# A nanobody against a DUF4390 domain-containing protein

The target was a DUF4390 domain-containing protein from Gemmatimonadota.

Target sequence: MRLAVLLGALLAGRLGGQERPALRVDLGGTDPPEALVSVRDLLSEQRFLQALESGFPLYVEYQVTLRRTGSWRDRTVGQPVVWEYVVLLDPVRERFTVETPDGTESLPDRGALRPRLAQVYRVPLDPGAPGEYYYAGEVTARTLSDQDVDETFAWLKGQSGRPGLLDRIARRVLVEVAPLPRLKLSARSAMFVWR

Starting nanobody, numbered sequentially rather than by an antibody scheme: QVQLQESGGGLVQAGGSLRLSCAASGRILRRSLVGWYRQAPGKERELVATISRLGSTNYADSVRGRFTIARDNAKNTVYLQMNSLNPEDTAVYYCNANKFSPGSPGHDNYWGQGTQVTVSS

Backbone model:
């Protein structure tokens, strides 16, 4: 068996993909078609769930761009679209939370968490001009260290008397000495023509 | 009010370099996809480079290899290093910070006022 060292995330998916995380970018039924973006089996990367159960948050970030094909090279059209969420296991309530800038969702167990992490997102972008196009998608999943929270995600800290994400992390003994788990996935849609 | 402030523009000879900076009050740059865009007179605004919260970068083909975008979260600043400038790089350069909320498209979209870059031959 040949190791496909070319791209860290791509060749393992060719061997079956059944328990390996994968990003899909499909075309929706709108005119122009919107991107339909989802990740399946993110928690089959068991290091993420193990880290969650040890009190480390899981950060997930999506990026979608509209690309126009050309005879010389493809180019990005308009602004990339990016959104994210953070997953935490609340050790007191034994529930998962999904934190977004718009609010917090509480989930009772991993059976509820799995379909939430596989949610399909609809991303409408406008080509603006006639041409051939496709969507390019990227997902980055990363377990956050205490330093990451302090430096980049301080907005996750609790306010107004509520225990925050940092307060819950601080209650756990952190024994992780290896690099924290991370994963990057890429995919693209089928091509479409816009008049 | 949150505001992005660009700096570092100016006049430079072809082949020269400039470094643009984008700073913000608060921590909006840490929470956003940050990008540099440019607009030449009579042309549409075009994407130059982006950097994600995790540090992943993307570049327009016309600037790849010549421009570098970098994030300094400690200083709440994003930089655009522009090398090997040519007259076609002449434009107003804008910093953008945006965050898409699924179900509320176009939310949390901030622009700076722009900084002029002029490359003379």
């Amino acid at each position: 068996m040949r190791l496909a060292v070319l791209l860290g995330a791509l060749l393992a998916g060719r061997l079956g993909g059944q328990e390996r995380p994968a990003l899909r970018v499909d075309l929706g039924g709108t005119d122009p078609p919107e991107a339909l973006v989802s990740v399946r089996d993110l928690l089959s990367e068991q290091r993420f769930l193990q880290a969650l159960e040890s009190g480390f948050p899981l950060y997930v970030e999506y990026q979608v761009t509209l690309r126009r094909t050309g005879s010389w090279r493809d180019r990005t059209v308009g602004q990339p679209v990016v959104w994210e969420y953070v997953v935490l296991l609340d050790p007191v309530r034994e529930r998962f939370t999904v934190e977004t800038p718009d609010g917090t969702e509480s989930l009772p167990d991993r059976g509820a968490l799995r379909p939430r992490l596989a949610q399909v997102y609809r991303v409408p972008l406008d080509p603006g001009a006639p041409g051939e196009y496709y969507y390019a998608g990227e997902v980055t999943a990363r377990t956050l260290s205490d330093q990451d929270v302090d430096e980049t995600f301080a907005w996750l800290k609790g306010q107004s008397g509520r225990p925050g994400l940092l307060d819950r992390i601080a209650r756990r003994v952190l024994v992780e000495v290896a690099p924290l788990p991370r994963l990057k996935l890429s995919a693209r849609s089928a091509m479409f023509v816009w008049r | 009010q949150v505001q992005l402030q660009e700096s570092g523009g100016g006049l430079v000879q072809a082949g020269g370099s400039l470094r643009l900076s984008c700073a913000a009050s608060g921590r909006i740059l840490r929470r956003s996809l940050v990008g540099w865009y440019r607009q030449a007179p009579g042309k549409e605004r075009e994407l130059v480079a982006t950097i994600s919260r995790l540090g992943s970068t993307n570049y327009a083909d016309s600037v790849r290899g010549r421009f570098t975008i970098a994030r300094d979260n400690a200083k709440n600043t994003v930089y655009l290093q522009m090398n090997s400038l040519n007259p076609e790089d002449t434009a107003v350069y804008y910093c953008n910070a945006n965050k898409f909320s699924p179900g509320s498209p176009g939310h949390d979209n901030y622009w700076g006022q722009g900084t002029q870059v002029t490359v003379s031959s």

Every structure and every change in binding described here was predicted, not measured.

## The CDR2 and CDR3 loops

We begin with S52T and G103D. In the binder's CDR2, S52 only grazed target E61, while G103 in CDR3 had no lasting contact. Predicted affinity was higher, and this mutant became the parent sequence. T52 now packed against target E61 and hydrogen-bonded to it, and D103 formed a hydrogen bond with target Q119. Threonine keeps serine's hydroxyl and adds a methyl group, which may have steadied it, but either mutation could have supplied the gain.

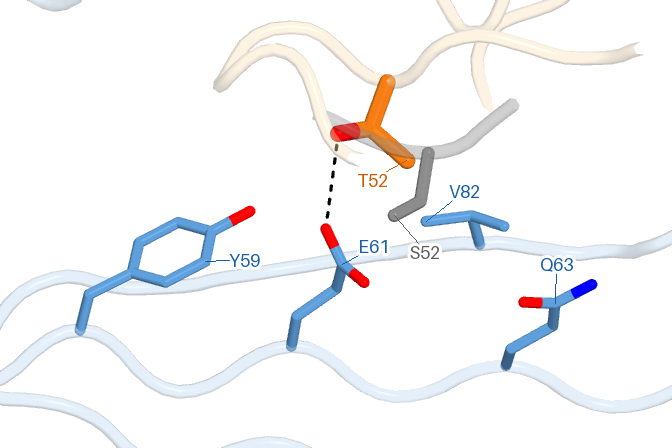
S52T beside target Y59, E61 and Q63, with the old side chain gray, the new one orange and target residues blue. Only one of the repeated predictions is pictured each time, with dashes for its possible hydrogen bonds; some don't hold up in repeat predictions, and the text doesn't count them.

Next came P102D with D103T. Binder P102 had rested on target W83 and Y121, and D103 held the bond to Q119. The mutant was predicted to bind far more weakly, and it could not be placed reliably on the target. Proline's ring suits aromatic surfaces, so putting a charge there was a plausible cause.

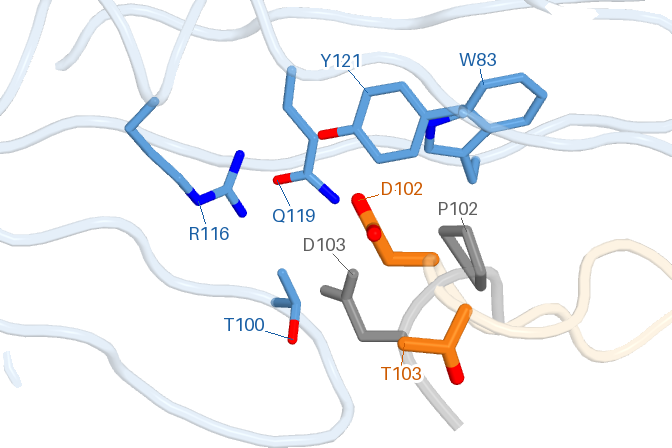
P102D and D103T laid onto the parent's pose, near target W83, Q119 and Y121.

N98H changed a CDR3 asparagine that brushed target Q79 and P80. It was predicted to be harmless, but brought no clear benefit and was not kept. The histidine lay against Q79 and hydrogen-bonded to the backbone of P80. Perhaps those contacts only repaid the cost of taking polar groups out of water.

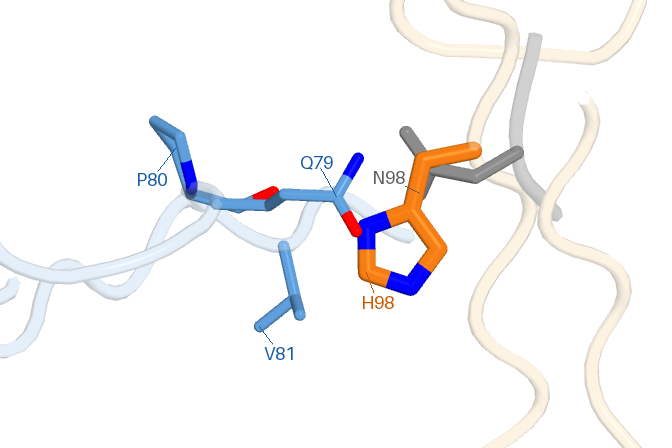
N98H with target Q79, P80 and V81.

L54G, F100V and P102A arrived together. In the parent, L54 touched target Y59, R142, T152 and F153; F100 lay on target V81, W83 and V123; and P102 met target W83 and Y121. Predicted affinity was much lower, with no trustworthy pose. Each mutation removed hydrophobic surface, which probably left both loops with too little to bury.

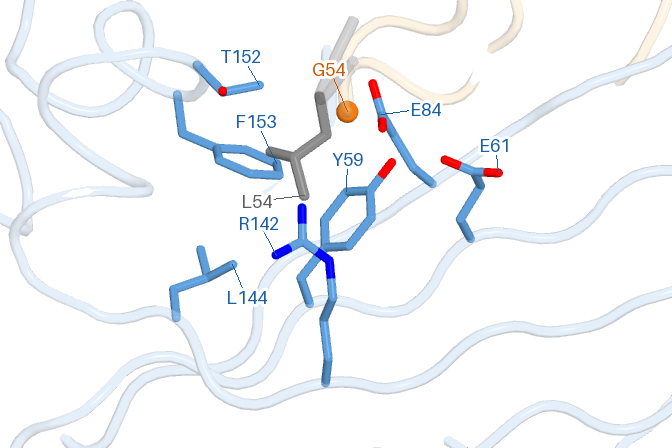
L54G among target Y59, R142, T152 and F153.

Another mutant combined R53T, F100M and P102V. Binder R53 had a salt bridge to target E84 and also touched P101 and W155, while binder F100 and P102 shared target W83. This one was predicted to bind more weakly, and its placement was uncertain. Methionine and valine are still hydrophobic, so ring shape may have mattered, although the loss of the arginine could not be judged separately.

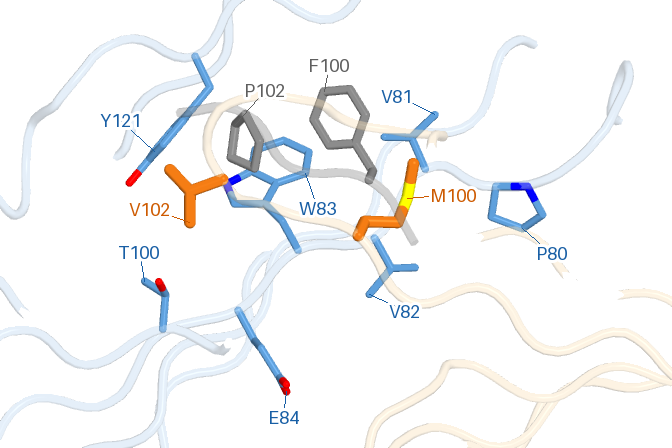
F100M and P102V near target V81, W83 and Y121.

Then came T52K, N58Y and K99F. Binder T52 had its bond to target E61, N58 skimmed target Q63, and K99 leaned on target P101 while pairing with D102. Predicted affinity was essentially unchanged, so the parent sequence stayed. K52 made salt bridges to target E61 and E138 and a hydrogen bond to Q63, and binder H107 reached target V81. However, Y58 and F99 found no steady partners, and D103 let go of target Q119. Gains and losses may have cancelled.

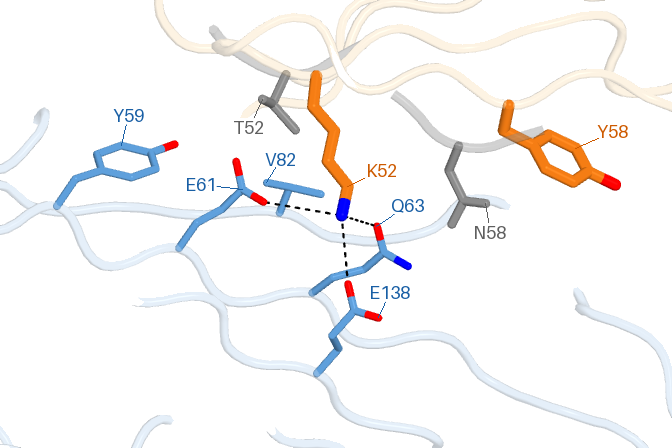
T52K and N58Y with target E61, Q63 and E138.

## Around target Y59, E61 and V82

S56I replaced a CDR2 serine that was just within reach of target E61. The mutation was predicted to be harmful. Isoleucine made only glancing contact with target Y59 and E61, so the contacts explained little. A branched, nonpolar side chain may simply have been a poor neighbor for a carboxylate.

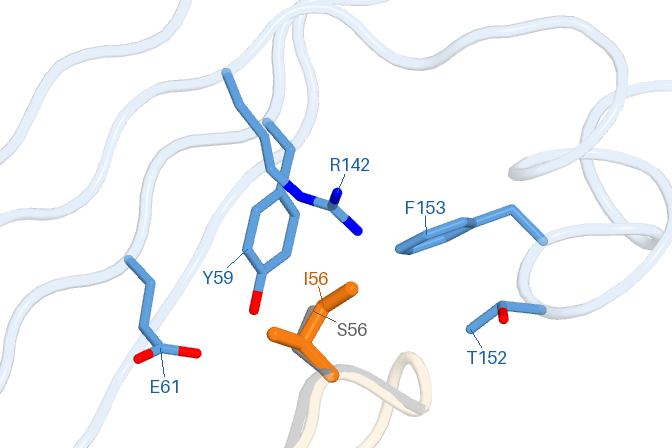
S56I near target Y59 and E61, with the old binder laid onto the new pose.

L54A was paired with N109L. Binder L54 sat in the patch around target Y59 and F153, and N109 in CDR3 hydrogen-bonded to target Q79. Predicted affinity fell steeply, and no dependable complex emerged. Alanine lacks leucine's reach, and a leucine side chain cannot make asparagine's hydrogen bond, so either loss could have been responsible.

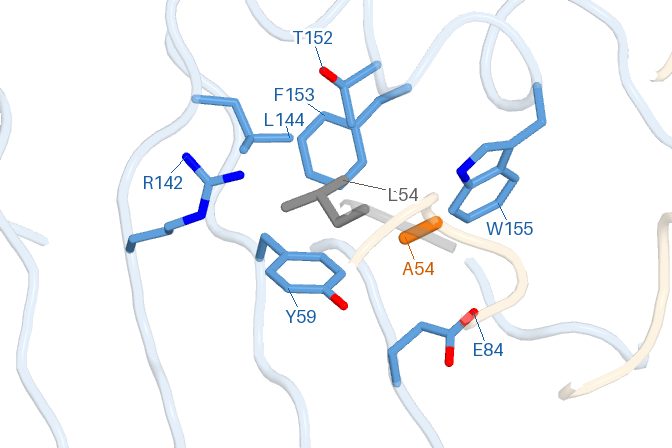
L54A with target Y59, R142, T152 and F153.

What about L33R with T52K? L33 in CDR1 rested on target V82, and T52 engaged target E61. The pair was predicted to bind much more weakly, without a settled pose. Because K52 had been tolerated in another combination, suspicion fell on R33, which would have brought a long, charged side chain up against a valine.

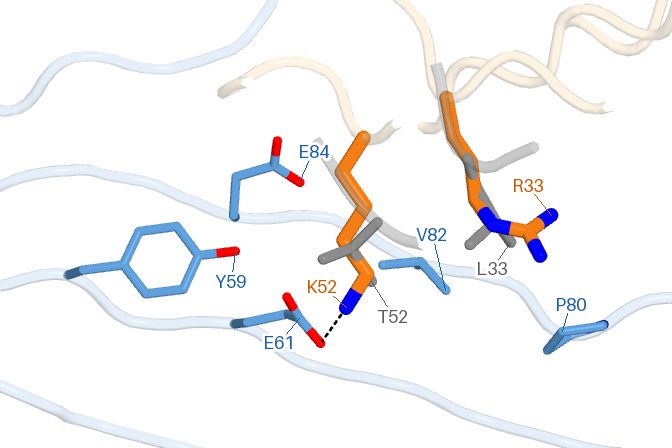
L33R and T52K near target E61, P80 and V82.

## CDR3 beside target D102 and Q79

S101P and S104A each removed a hydroxyl from CDR3. S101 had hydrogen-bonded to target D102, which S104 touched only lightly. Together they were predicted to be very harmful, and the binding geometry was unresolved. Proline restricts the backbone, so it may have bent the loop as well as removing the bond.

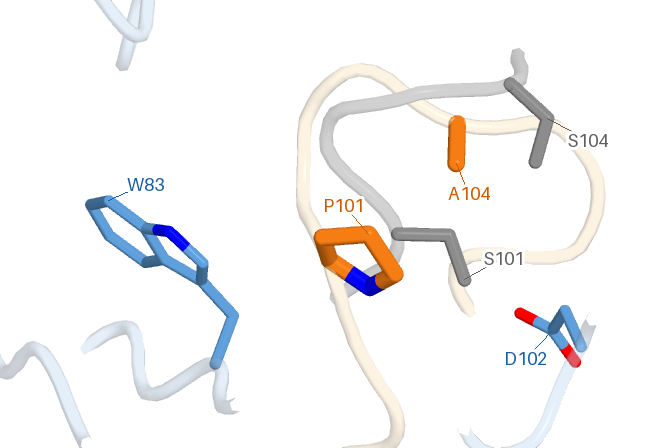
S101P and S104A beside target W83 and D102.

The next mutant carried T50I and N96Y. T50 in CDR2 had marginal contact with target P80, and N96 in CDR3 formed a hydrogen bond with target Q79. Its predicted affinity was far lower. There was no reliable structure to inspect, but a bulky tyrosine might have crowded Q79 where a small amide had fitted.

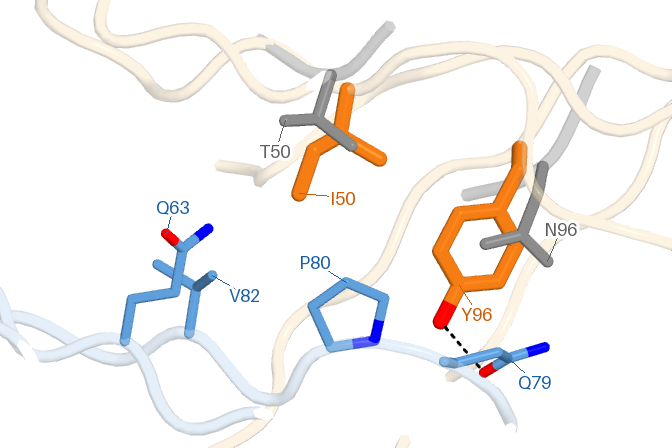
T50I and N96Y with target Q79, P80 and V82.

N96Y also appeared with S104R and N109D. Binder N96 and N109 both hydrogen-bonded to target Q79, while S104 lay at the edge of target D102. Again the mutant was predicted to bind far more weakly, with no convincing placement. Every mutant that had replaced N96 or N109 fared badly, suggesting that Q79 favored these amides, although neither was changed alone.

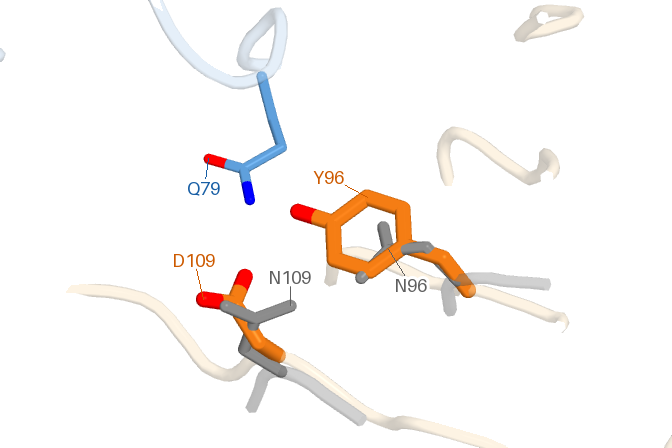
N96Y and N109D around target Q79.

## CDR2 and the neighboring CDR1

T52R and L54Y enlarged the binder residues facing target E61 and the patch of Y59, R142, T152 and F153. Predicted affinity was lower. Yet R52 formed salt bridges with target E61 and E138 and a hydrogen bond with Q63. Y54 kept most of leucine's partners, added target L144 and D148, and hydrogen-bonded to R142. Elsewhere, F100 gained a backbone bond to target V82, and D103 lost target Q119. These contacts did not readily explain the decline.

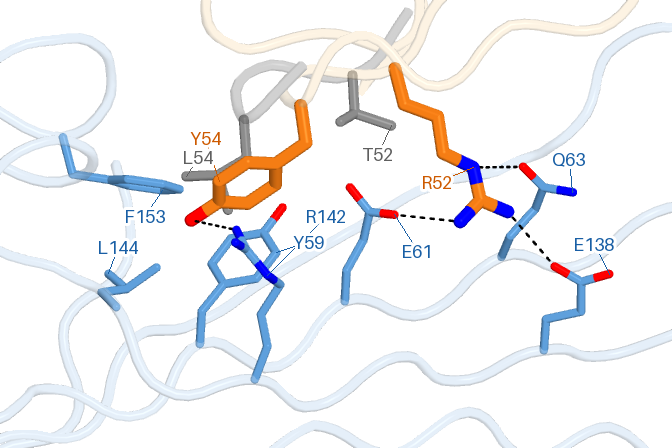
T52R and L54Y with target Y59, E61, E138 and R142.

L54F changed only the leucine, which still lay against target Y59, R142, T152 and F153. This mutant was predicted to bind far more tightly and became the parent sequence. The pose shifted: F54 nestled against target E84, Y85, V86, T100, P101, F153 and W155, and its backbone hydrogen-bonded to E84. Binder T52 moved its hydrogen bond from target E61 to E84, and R53 traded its salt bridge with E84 for a bond from its backbone.

The phenyl ring apparently found a better seat, one that also let CDR2 gather around E84. Tyrosine had not taken that seat, perhaps because its hydroxyl was costly to bury, or because the accompanying R52 held the loop near target E61.

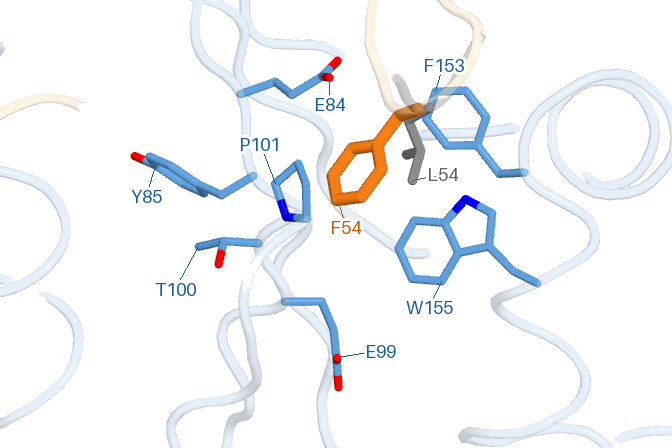
L54F among target E84, Y85, F153 and W155, with the old binder laid onto the new pose.

S32N altered a CDR1 residue with no persistent target contact. It was predicted to be harmful. N32 found no partner either, but the pose moved. Binder R53 switched its salt bridge from target D102 back to E84, and N96 gained a bond to target Q79, while F54 lost its backbone bond to E84 and its packing on Y85. The effect was probably indirect, through the seating of CDR2.

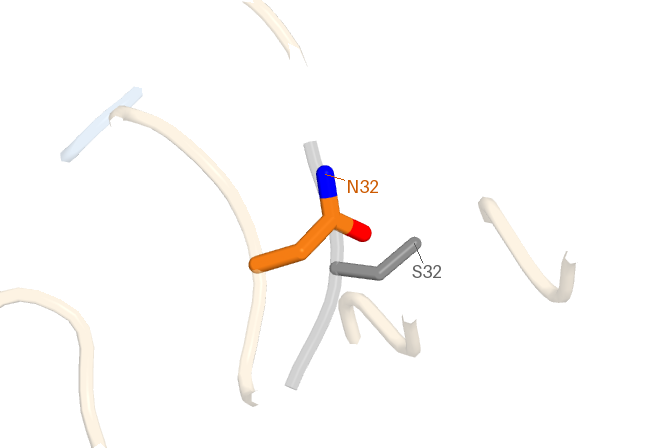
S32N, with no target residue close enough to be drawn.

F54S, S56H and P102I followed. Binder F54 occupied its seat by target F153 and W155, S56 now touched target Y59 and hydrogen-bonded to E61, and P102 lay on target W83 and Y121. Predicted affinity was much lower, and no pose could be trusted. Losing the phenyl ring was the likeliest cause, though the other mutations may have contributed.

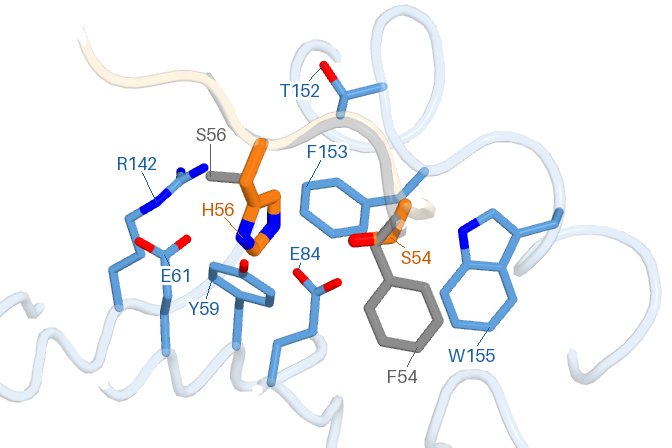
F54S and S56H laid onto the parent's pose, near target Y59, E61, F153 and W155.

## Along the target strand from V81 to V86

R53A, S56R and F100Y were tried together. Binder R53 touched target P101, paired with D102 and bonded to E84 through its backbone. S56 faced target Y59 and E61, and F100 covered target V81, W83 and V123. The combination was predicted to be helpful and became the parent sequence.

A53 kept the backbone bond and the P101 contact, while binder R31 and K99 took over pairing with target D102, R31 also touching P101. R56 lay along target Y59 and F153 and formed a salt bridge with E61. Y100 preserved the ring's packing and added a hydrogen bond to the backbone of target R122. These gains presumably outweighed P102 leaving target W83 and D103 leaving target Q119, but no single mutation could be credited.

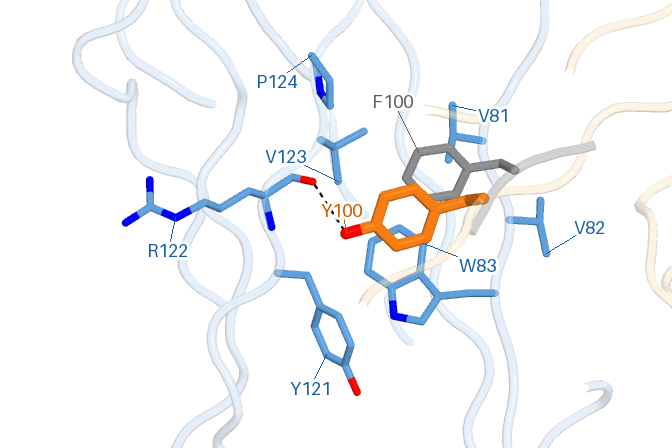
F100Y beside target V81, W83, R122 and V123.

L33K came with A53V. Binder L33 rested on target P80 and V82, and A53 contacted target E84 and P101. The mutant was predicted to bind more weakly and was set aside. V53 kept alanine's contacts, but K33 held only V82, and binder R31 lost target P101 and D102. New contacts from binder P105 and H107 to target R122 and L125 evidently did not compensate. Lysine may have suited the nonpolar patch poorly, or valine may have displaced R31.

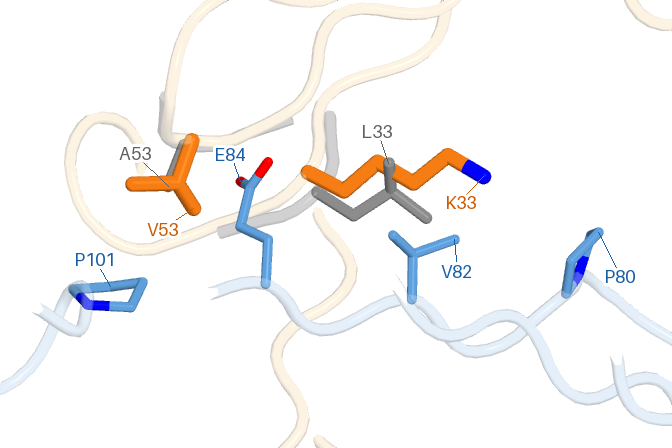
L33K and A53V with target P80, V82, E84 and P101.

## The interface as a whole

The best design carried S52T, R53A, L54F, S56R, F100Y and G103D. It was predicted to bind far more tightly than the starting nanobody, with a confidently modelled interface.

Final sequence: QVQLQESGGGLVQAGGSLRLSCAASGRILRRSLVGWYRQAPGKERELVATITAFGRTNYADSVRGRFTIARDNAKNTVYLQMNSLNPEDTAVYYCNANKYSPDSPGHDNYWGQGTQVTVSS

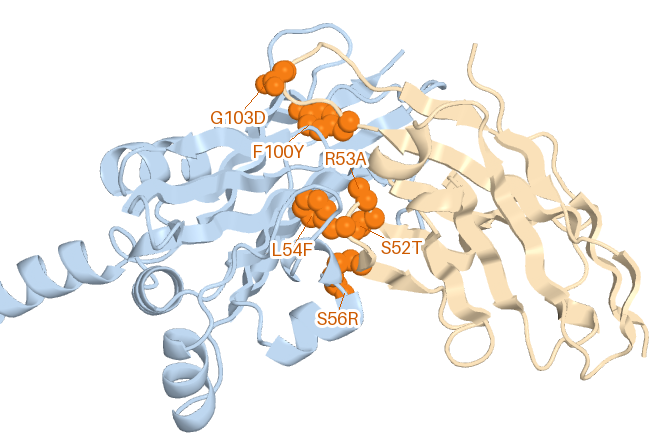
The final complex, with the target pale blue, the binder pale orange and side chains that differ from the start as orange spheres.

So what did this target want from a binder? Above all, the predictions favored phenylalanine at binder position 54, against target Y85, F153 and W155, with T52 and the backbone of positions 53 and 54 hydrogen-bonding to target E84. Alanine sufficed at 53. They also favored an aromatic ring at 100 over target V81, W83 and V123, proline at 102 against target Y121, and leucine at 33 on target P80 and V82. Around that packing, positive side chains at 31, 56 and 99 met target D102 and E61, and small amides at 96 and 109 met target Q79.

The predictions disfavored isoleucine at binder position 56 and asparagine at 32. On the less direct evidence of combined mutations, they also argued against shrinking 54, putting a charge at 33 or 102, losing the ring at 100, placing proline at 101, and replacing the amides at 96 and 109.